# Mutating a minibinder against a protein from uncultured bacterial DNA RGI00528

The starting design was an 87-residue helical minibinder that met its target mainly through its first helix, third helix and C-terminal tail. The target was a protein, or possibly one domain of it, encoded by extrachromosomal DNA RGI00528 from an uncultured bacterium.

Target sequence: MKMEFIFDEEKLKQEGYTADACLNVIRKHFAKFNSPTIRETRQGFFEGAENDRGAFGSTTFLPHTKWFLKVIKEWYWYVDEGDGEGEQKEDGLKAFYEVKTGVY

Starting binder: MKKEDYIRLMLDFPYYGIDNLTKQIKKLKKELKKAKSDKKEKIEKKIEKKYEIIDLLTELLKSGGNFTERFQEFQDKLGEKFFDPPD

Folding the sequences together gives this model.
């Protein structure tokens, strides 16, 4: 499984953050759950093994922070669901808002 | 992405998280037995925080993915406990 975070540079400046500071929050979280197979292969792009789905699943709580939705521009998941379609690119923000609106 | 794919990914974590935190607590309890008196309180606080997270994850699982206001409260608390504000 792979996951990509692209932050909005103008919104980062408005909030007083940098992309690296936001990514450090995510990096510390993965380290805390001892997920040594999750690697950041380029800035904001994380690659993991098949058994890392649980650790990646914790990122679904990022939109529930006070900062993530203010500075995130794009959020992608690269997931093989085992349905014969192979690895598929999913829009994480679109998925979050569909869940949020569907609850109401 | 379908609504059920987001829910599935989100619900993959609680089982993994509880198991992982339980293992971390066992390790911290061993450290606690060997710790000097001035370090015991710090280790005990680490253990307490991890039990709080386990309790929240357990409540999330009991909700069964039903997105009620109570379910959203657990998600908000978990977000705060997992992801500090950026420095």
């Amino acid at each position: 499984m792979k996951m990509e975070f692209i932050f909005d540079e103008e919104k980062l400046k408005q909030e007083g953050y940098t992309a690296d500071a936001c990514l450090n929050v995510i990096r510390k979280h993965f380290a805390k759950f001892n997920s040594p197979t999750i690697r950041e292969t380029r800035q904001g792009f994380f690659e993991g093994a098949e058994n890392d789905r649980g650790a990646f699943g914790s990122t679904t709580f990022l939109p529930h922070t006070k900062w993530f939705l203010k500075v995130i521009k794009e959020w992608y998941w690269y997931v093989d669901e085992g349905d014969g379609e192979g690895e598929q690119k999913e829009d994480g923000l679109k998925a979050f808002y569909e869940v949020k609106t569907g609850v109401y | 992405m379908k609504k059920e794919d987001y829910i599935r990914l989100m619900l993959d974590f609680p089982y993994y998280g509880i198991d992982n935190l339980t293992k971390q607590i066992k390790k911290l309890k061993k450290e606690l037995k060997k710790a000097k008196s001035d370090k015991k309180e710090k280790i005990e606080k680490k253990i307490e925080k991890k039990y709080e997270i386990i309790d929240l994850l357990t409540e999330l699982l009991k909700s069964g993915g039903n997105f009620t206001e109570r379910f959203q409260e657990f998600q908000d608390k978990l977000g705060e406990k997992f992801f500090d504000p950026p420095d």

The binder's first helix ran from the target's strand residues W75 and W77, past T60, to F33. Its third helix lay against the target's F61 and H64, and its tail reached the target's V25 and W67. All structures and binding effects here were computed, with none measured experimentally.

## 1. L9→H

The binder's L9, in the first helix, packed against the target's M1 and W77. The histidine variant was predicted to outperform the starting design and became the running best. H9 kept the W77 contact and hydrogen-bonded to the target's E81, although the binder's D12 lost a salt bridge to the target's R53. A ring that could both pack and donate a hydrogen bond probably suited this partly polar spot.

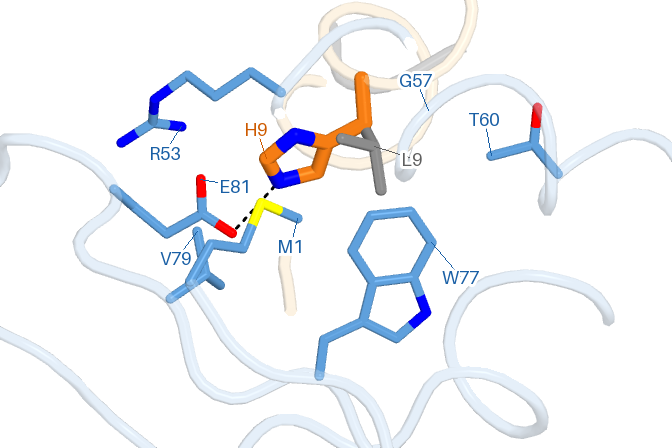
Close-up of L9→H near the target's M1, W77 and E81, with the old side chain gray, the new one orange and target residues blue. Each close-up shows one of several predicted models, with close polar atoms joined by dashes; the text goes by what most predictions agree on, which may be fewer bonds.

## 2. M10→N

Next along the helix, M10 rested on the target's T60 and F61. Versus the running best, M10→N was predicted to bind about equally well, and it was not kept. Asparagine hydrogen-bonded to T60 but no longer reached F61, so the polar gain may have offset the lost packing.

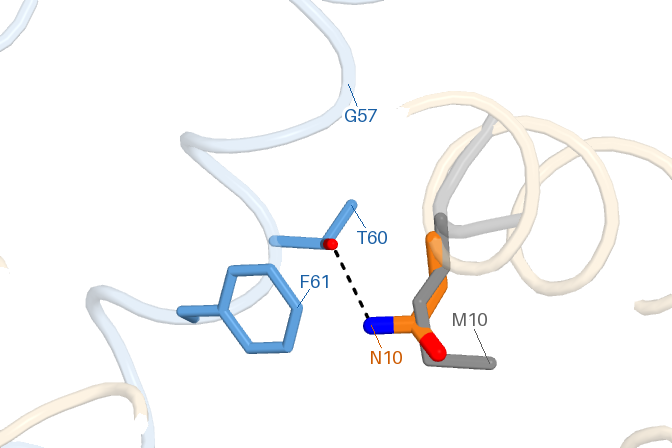
M10→N beside the target's G57, T60 and F61.

## 3. P86→N

In the binder's tail, P86 nestled among the target's Y17, A21, C22, V25 and W67. With asparagine there, modelled engagement likely faded. N86 found no lasting partner, which suggested that this largely nonpolar patch preferred proline's compact, rigid ring to a polar amide.

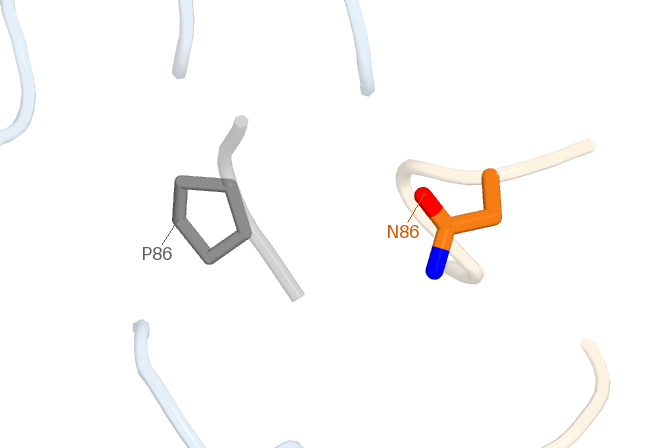
P86→N, with the old binder superimposed on the new pose.

## 4. F13→Y

F13, in the first helix, lay against the target's F33, G54 and S58. Adding a hydroxyl tended to worsen predicted binding, and by a wide margin. Tyrosine touched the same residues, so the contacts did not explain the drop. Possibly the site offered the hydroxyl neither room nor a partner.

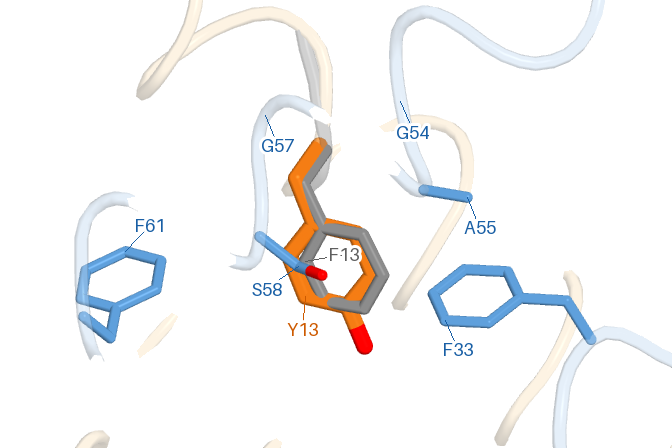
F13→Y among the target's F33, G54, S58 and F61.

## 5. Y6→V and P85→G

The binder's Y6 hydrogen-bonded to the backbone of the target's T60 and packed against T60, W75, A95, F96 and V99. Its tail residue P85 only grazed the target's Y17, V25 and W67. This variant was predicted to underperform the running best. V6 retained only V99, and G85 made little contact. An emptied pocket was a plausible cause, but a looser tail could also have contributed.

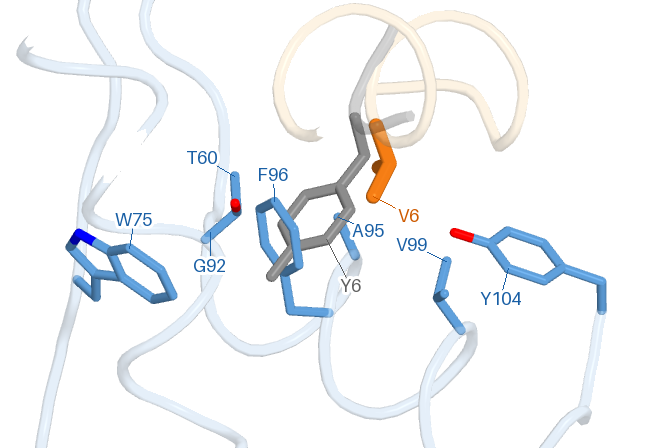
Y6→V with the target's T60, W75, A95, F96 and V99.

## 6. Y16→M and F83→H

Y16, in the first helix, packed on the target's F33 and hydrogen-bonded to its backbone. In the tail, F83 sat among the target's V25, H29, F61, L62 and T65. Compared with the running best, the pair was predicted to bind far worse. M16 shifted to the target's N51 and G54, while H83 merely brushed T65. Both aromatic anchors were lost together, so their shares of the damage could not be separated.

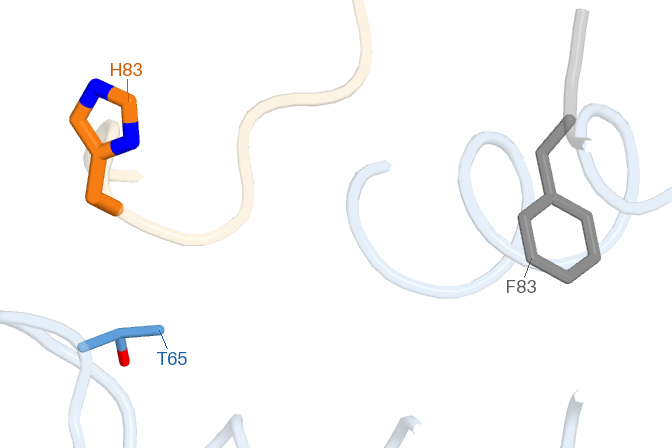
F83→H near the target's T65, with the old binder superimposed on the new pose.

## 7. H9→M and M10→Q

The binder's H9 touched the target's W77 and bonded to E81, while M10 lay on the target's T60 and F61. This variant's computed engagement likely weakened. M9 spread across the target's M1, R53, F56, G57 and W77, and Q10 kept its packing while hydrogen-bonding to T60. Broader contact evidently was not enough. The missing E81 bond may have mattered, though neither mutation was tested alone.

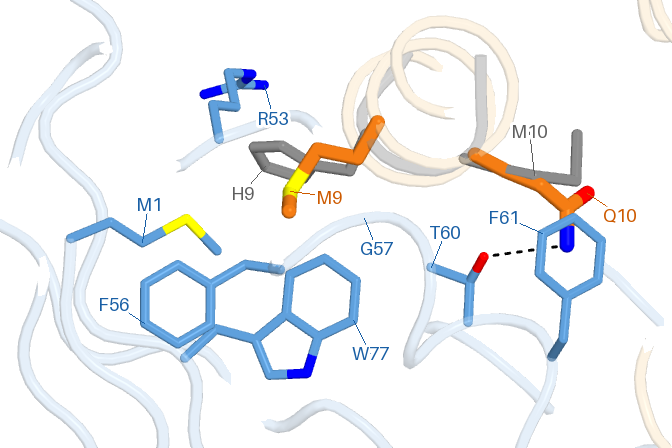
H9→M and M10→Q with the target's R53, F56, T60, F61 and W77.

## 8. Y6→K

Here lysine replaced the tyrosine that filled the target's pocket between T60, W75 and F96. Predicted binding deteriorated sharply. The variant could not be placed on the target with confidence, so its contacts were unknown. A flexible, charged side chain was presumably a poor match for a mostly hydrophobic pocket.

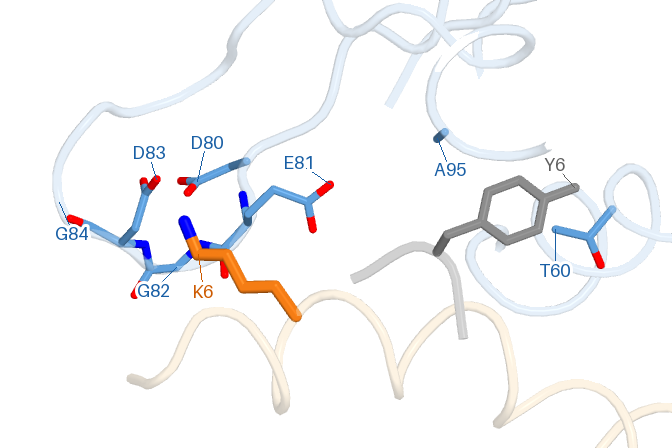
Y6→K, with the variant superimposed on the earlier pose and the target's T60, E81 and A95 among the residues drawn.

## 9. P86→K

Lysine took the place of the tail proline that lay against the target's V25, W67 and their neighbours. The binder was predicted to fall far short of the running best. K86 held no stable contact, and the binder's Y16 lost its hydrogen bond to the target's F33, as it had with P86→N. Dislodging the tail may have disturbed the wider pose.

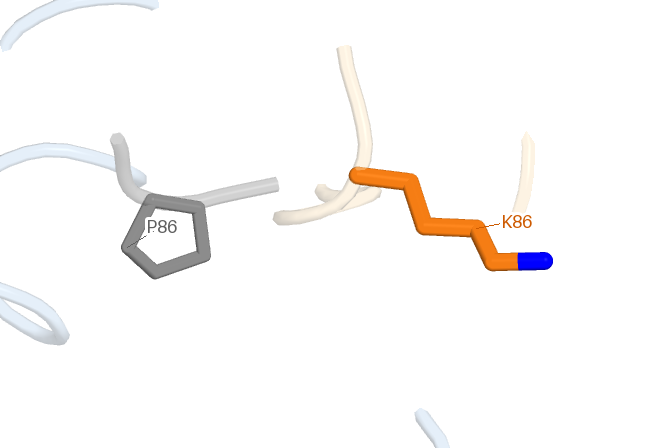
P86→K, with the old binder superimposed on the new pose.

## 10. Y6→I

Isoleucine replaced the tyrosine that reached the target's T60 backbone and packed on W75, A95, F96 and V99. Against the running best, Y6→I was expected to bind much worse. I6 touched only A95 and V99. Hydrophobicity alone seemed insufficient, since a short, branched side chain could not span the pocket.

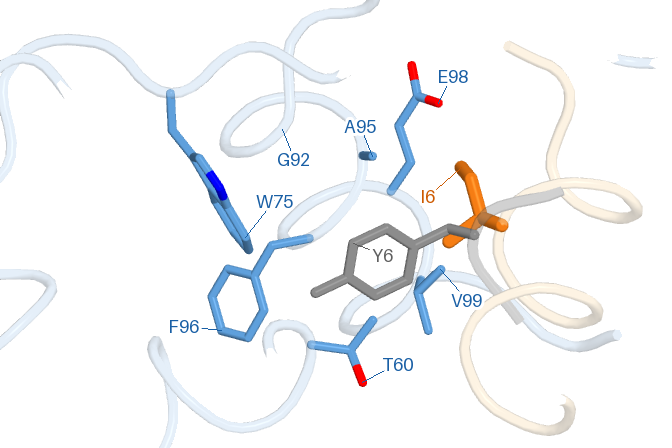
Y6→I facing the target's T60, W75, A95, F96 and V99.

## 11. G17→I

G17, in the binder's first helix, hardly touched the target's F33. With isoleucine, modelled engagement likely fell steeply. I17 packed on F33, but the binder's F13 lost its own contact with that ring. Glycine had probably been leaving room for F33 to settle among the surrounding side chains.

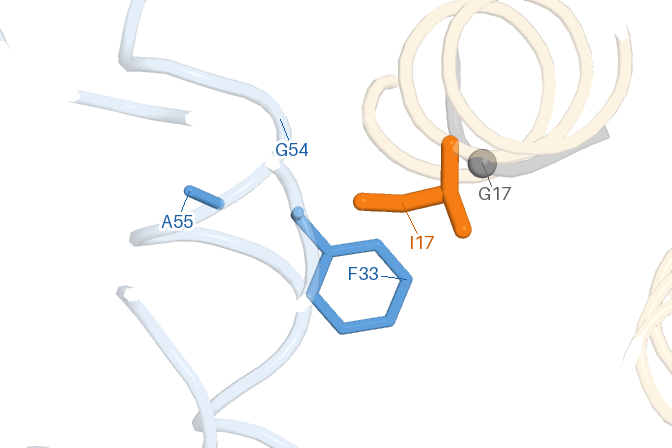
G17→I next to the target's F33, G54 and A55.

## 12. P86→R

This variant put arginine where proline met the target's Y17, A21, C22, V25 and W67. The mutation tended to worsen predicted binding severely. R86 kept only Y17, and the binder's Y16 again lost its hydrogen bond. Like asparagine and lysine, arginine seemed too polar and flexible to substitute for the ring.

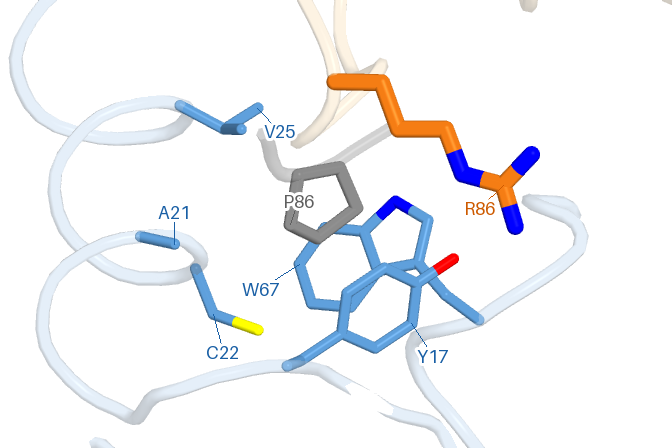
P86→R with the target's Y17, A21, C22, V25 and W67.

## 13. Y6→F

Phenylalanine removed only the hydroxyl through which the binder's Y6 bonded to the target's T60 backbone. The variant was predicted to underperform the running best, though less severely than Y6→I or Y6→K. F6 preserved all the packing but lacked the hydrogen bond, suggesting that ring and hydroxyl both contributed.

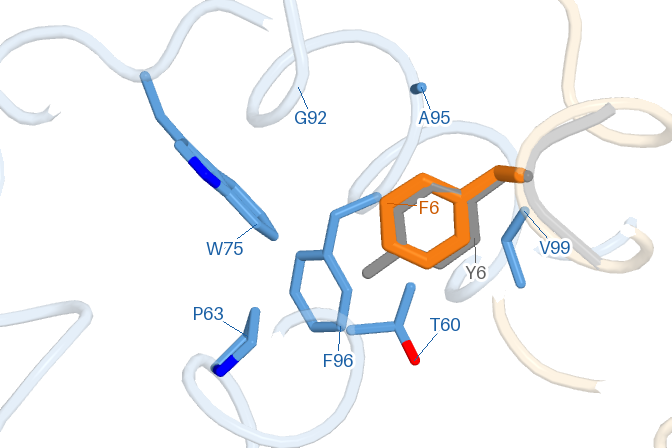
Y6→F among the target's T60, W75, A95, F96 and V99.

## 14. F13→M and L21→D

Both first-helix residues touched the target's F33, and F13 also met G54 and S58. Versus the running best, this pair was predicted to bind far worse. M13 left F33 and lay on the target's G54, G57, S58 and F61, while D21 had no consistent contact. The binder's F82 also lost F33. The hydrophobic cluster around that ring apparently came apart, through either mutation or both.

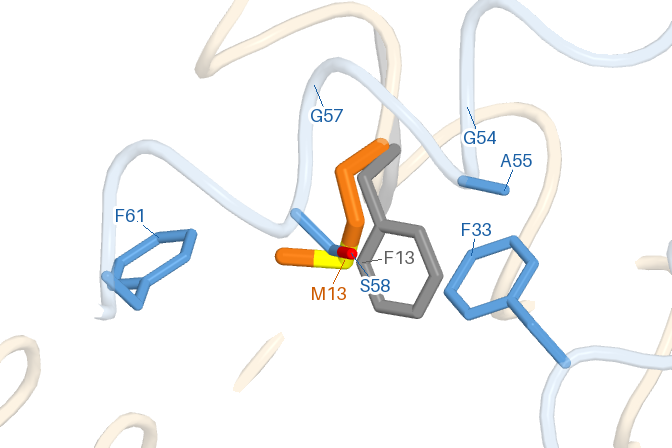
F13→M with the target's F33, G54, G57, S58 and F61.

## 15. G79→A

G79, in the third helix, skimmed the target's F61 and T65. The alanine variant's computed engagement likely held steady, and it was not carried forward. A79 packed on the target's F61, H64 and T65, so a methyl group apparently fitted without adding much.

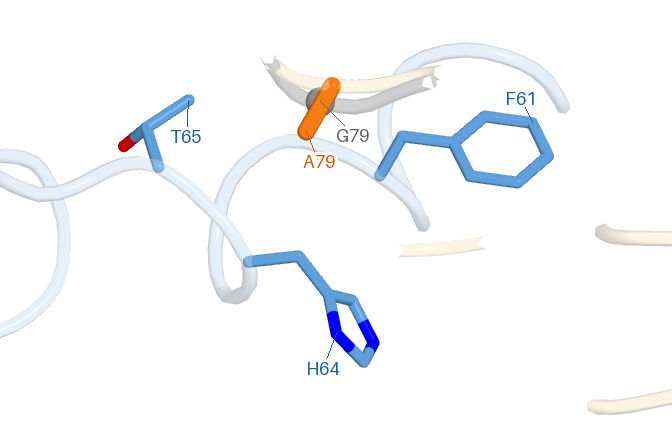
G79→A beside the target's F61, H64 and T65.

## 16. F13→I and D87→L

The binder's F13 rested on the target's F33, G54 and S58, whereas its terminal D87 scarcely met the target's A21. Together, the mutations greatly worsened predicted binding. I13 touched only the target's S58 and F61, and L87 stayed peripheral. Losing the ring was the likelier cause, given the other results at position 13, but it was not isolated here.

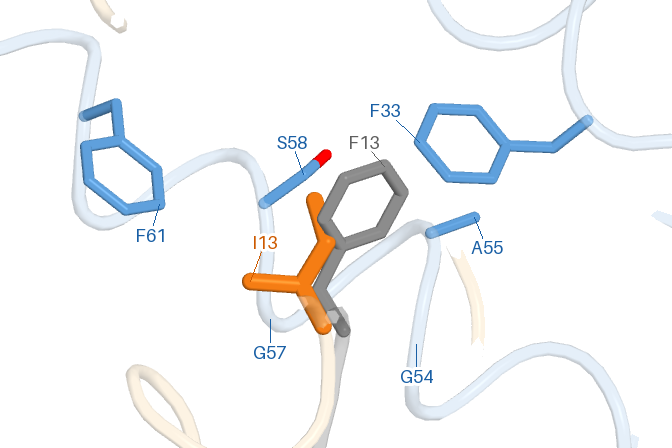
F13→I with the target's F33, G54, S58 and F61.

## 17. D76→N

In the third helix, D76 hydrogen-bonded to the target's H64. The asparagine variant was predicted to outperform the running best and replaced it, carrying H9 along. N76 kept the same bond, so the contacts left the gain unexplained. Shedding a negative charge may have lowered the cost of shielding this position from water.

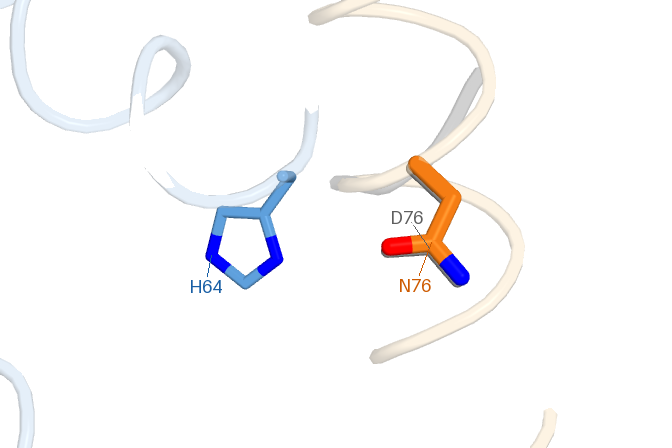
D76→N next to the target's H64.

## 18. F82→L and P85→V

F82, at the end of the third helix, packed on the target's H29, F33 and F61, while P85 lightly touched the target's Y17, V25 and W67. Compared with the running best, the pair was predicted to bind better, and both mutations were kept. L82 preserved the packing and added a backbone hydrogen bond to H29. V85 remained marginal, but the binder's D84 now packed on V25. The tail may have settled more snugly, though neither mutation could be credited alone.

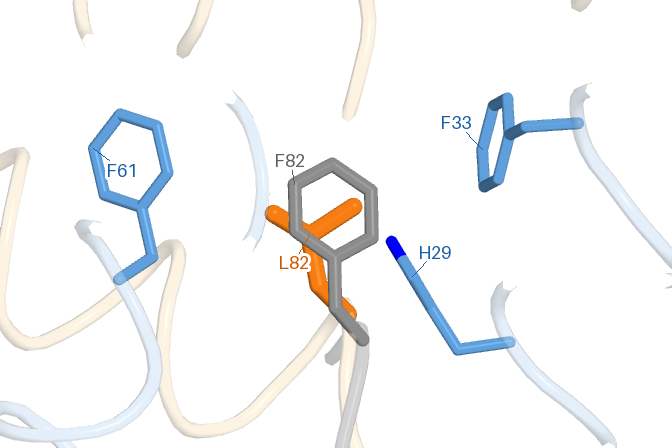
F82→L among the target's H29, F33 and F61.

## The final design and what this target wanted

The best design overall combined L9→H, D76→N, F82→L and P85→V. It had a confidently modelled interface and was predicted to bind far better than the start.

Final binder: MKKEDYIRHMLDFPYYGIDNLTKQIKKLKKELKKAKSDKKEKIEKKIEKKYEIIDLLTELLKSGGNFTERFQEFQNKLGEKLFDVPD

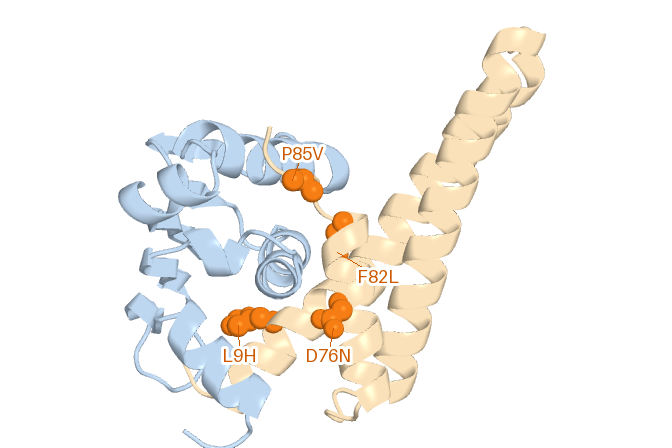
The final complex, with the target pale blue, the binder pale orange and side chains that differ from the start as orange spheres.

The predictions favored three anchors on the binder: tyrosine at 6, filling the target's W75/F96 pocket and bonding to the T60 backbone; phenylalanine at 13, against the target's F33; and proline at 86, on the target's V25/W67 patch. They also supported keeping glycine at 17 and, on evidence from paired mutations only, Y16, L21 and F83.

Around those anchors, they favored histidine at 9 facing the target's E81, a neutral amide at 76 facing the target's H64, and leucine at 82 together with valine at 85. Position 10 tolerated asparagine, and position 79 alanine. The changes to avoid, by these predictions, were shortened or charged side chains at 6, polar or charged ones at 86, a hydroxyl at 13 and bulk at 17.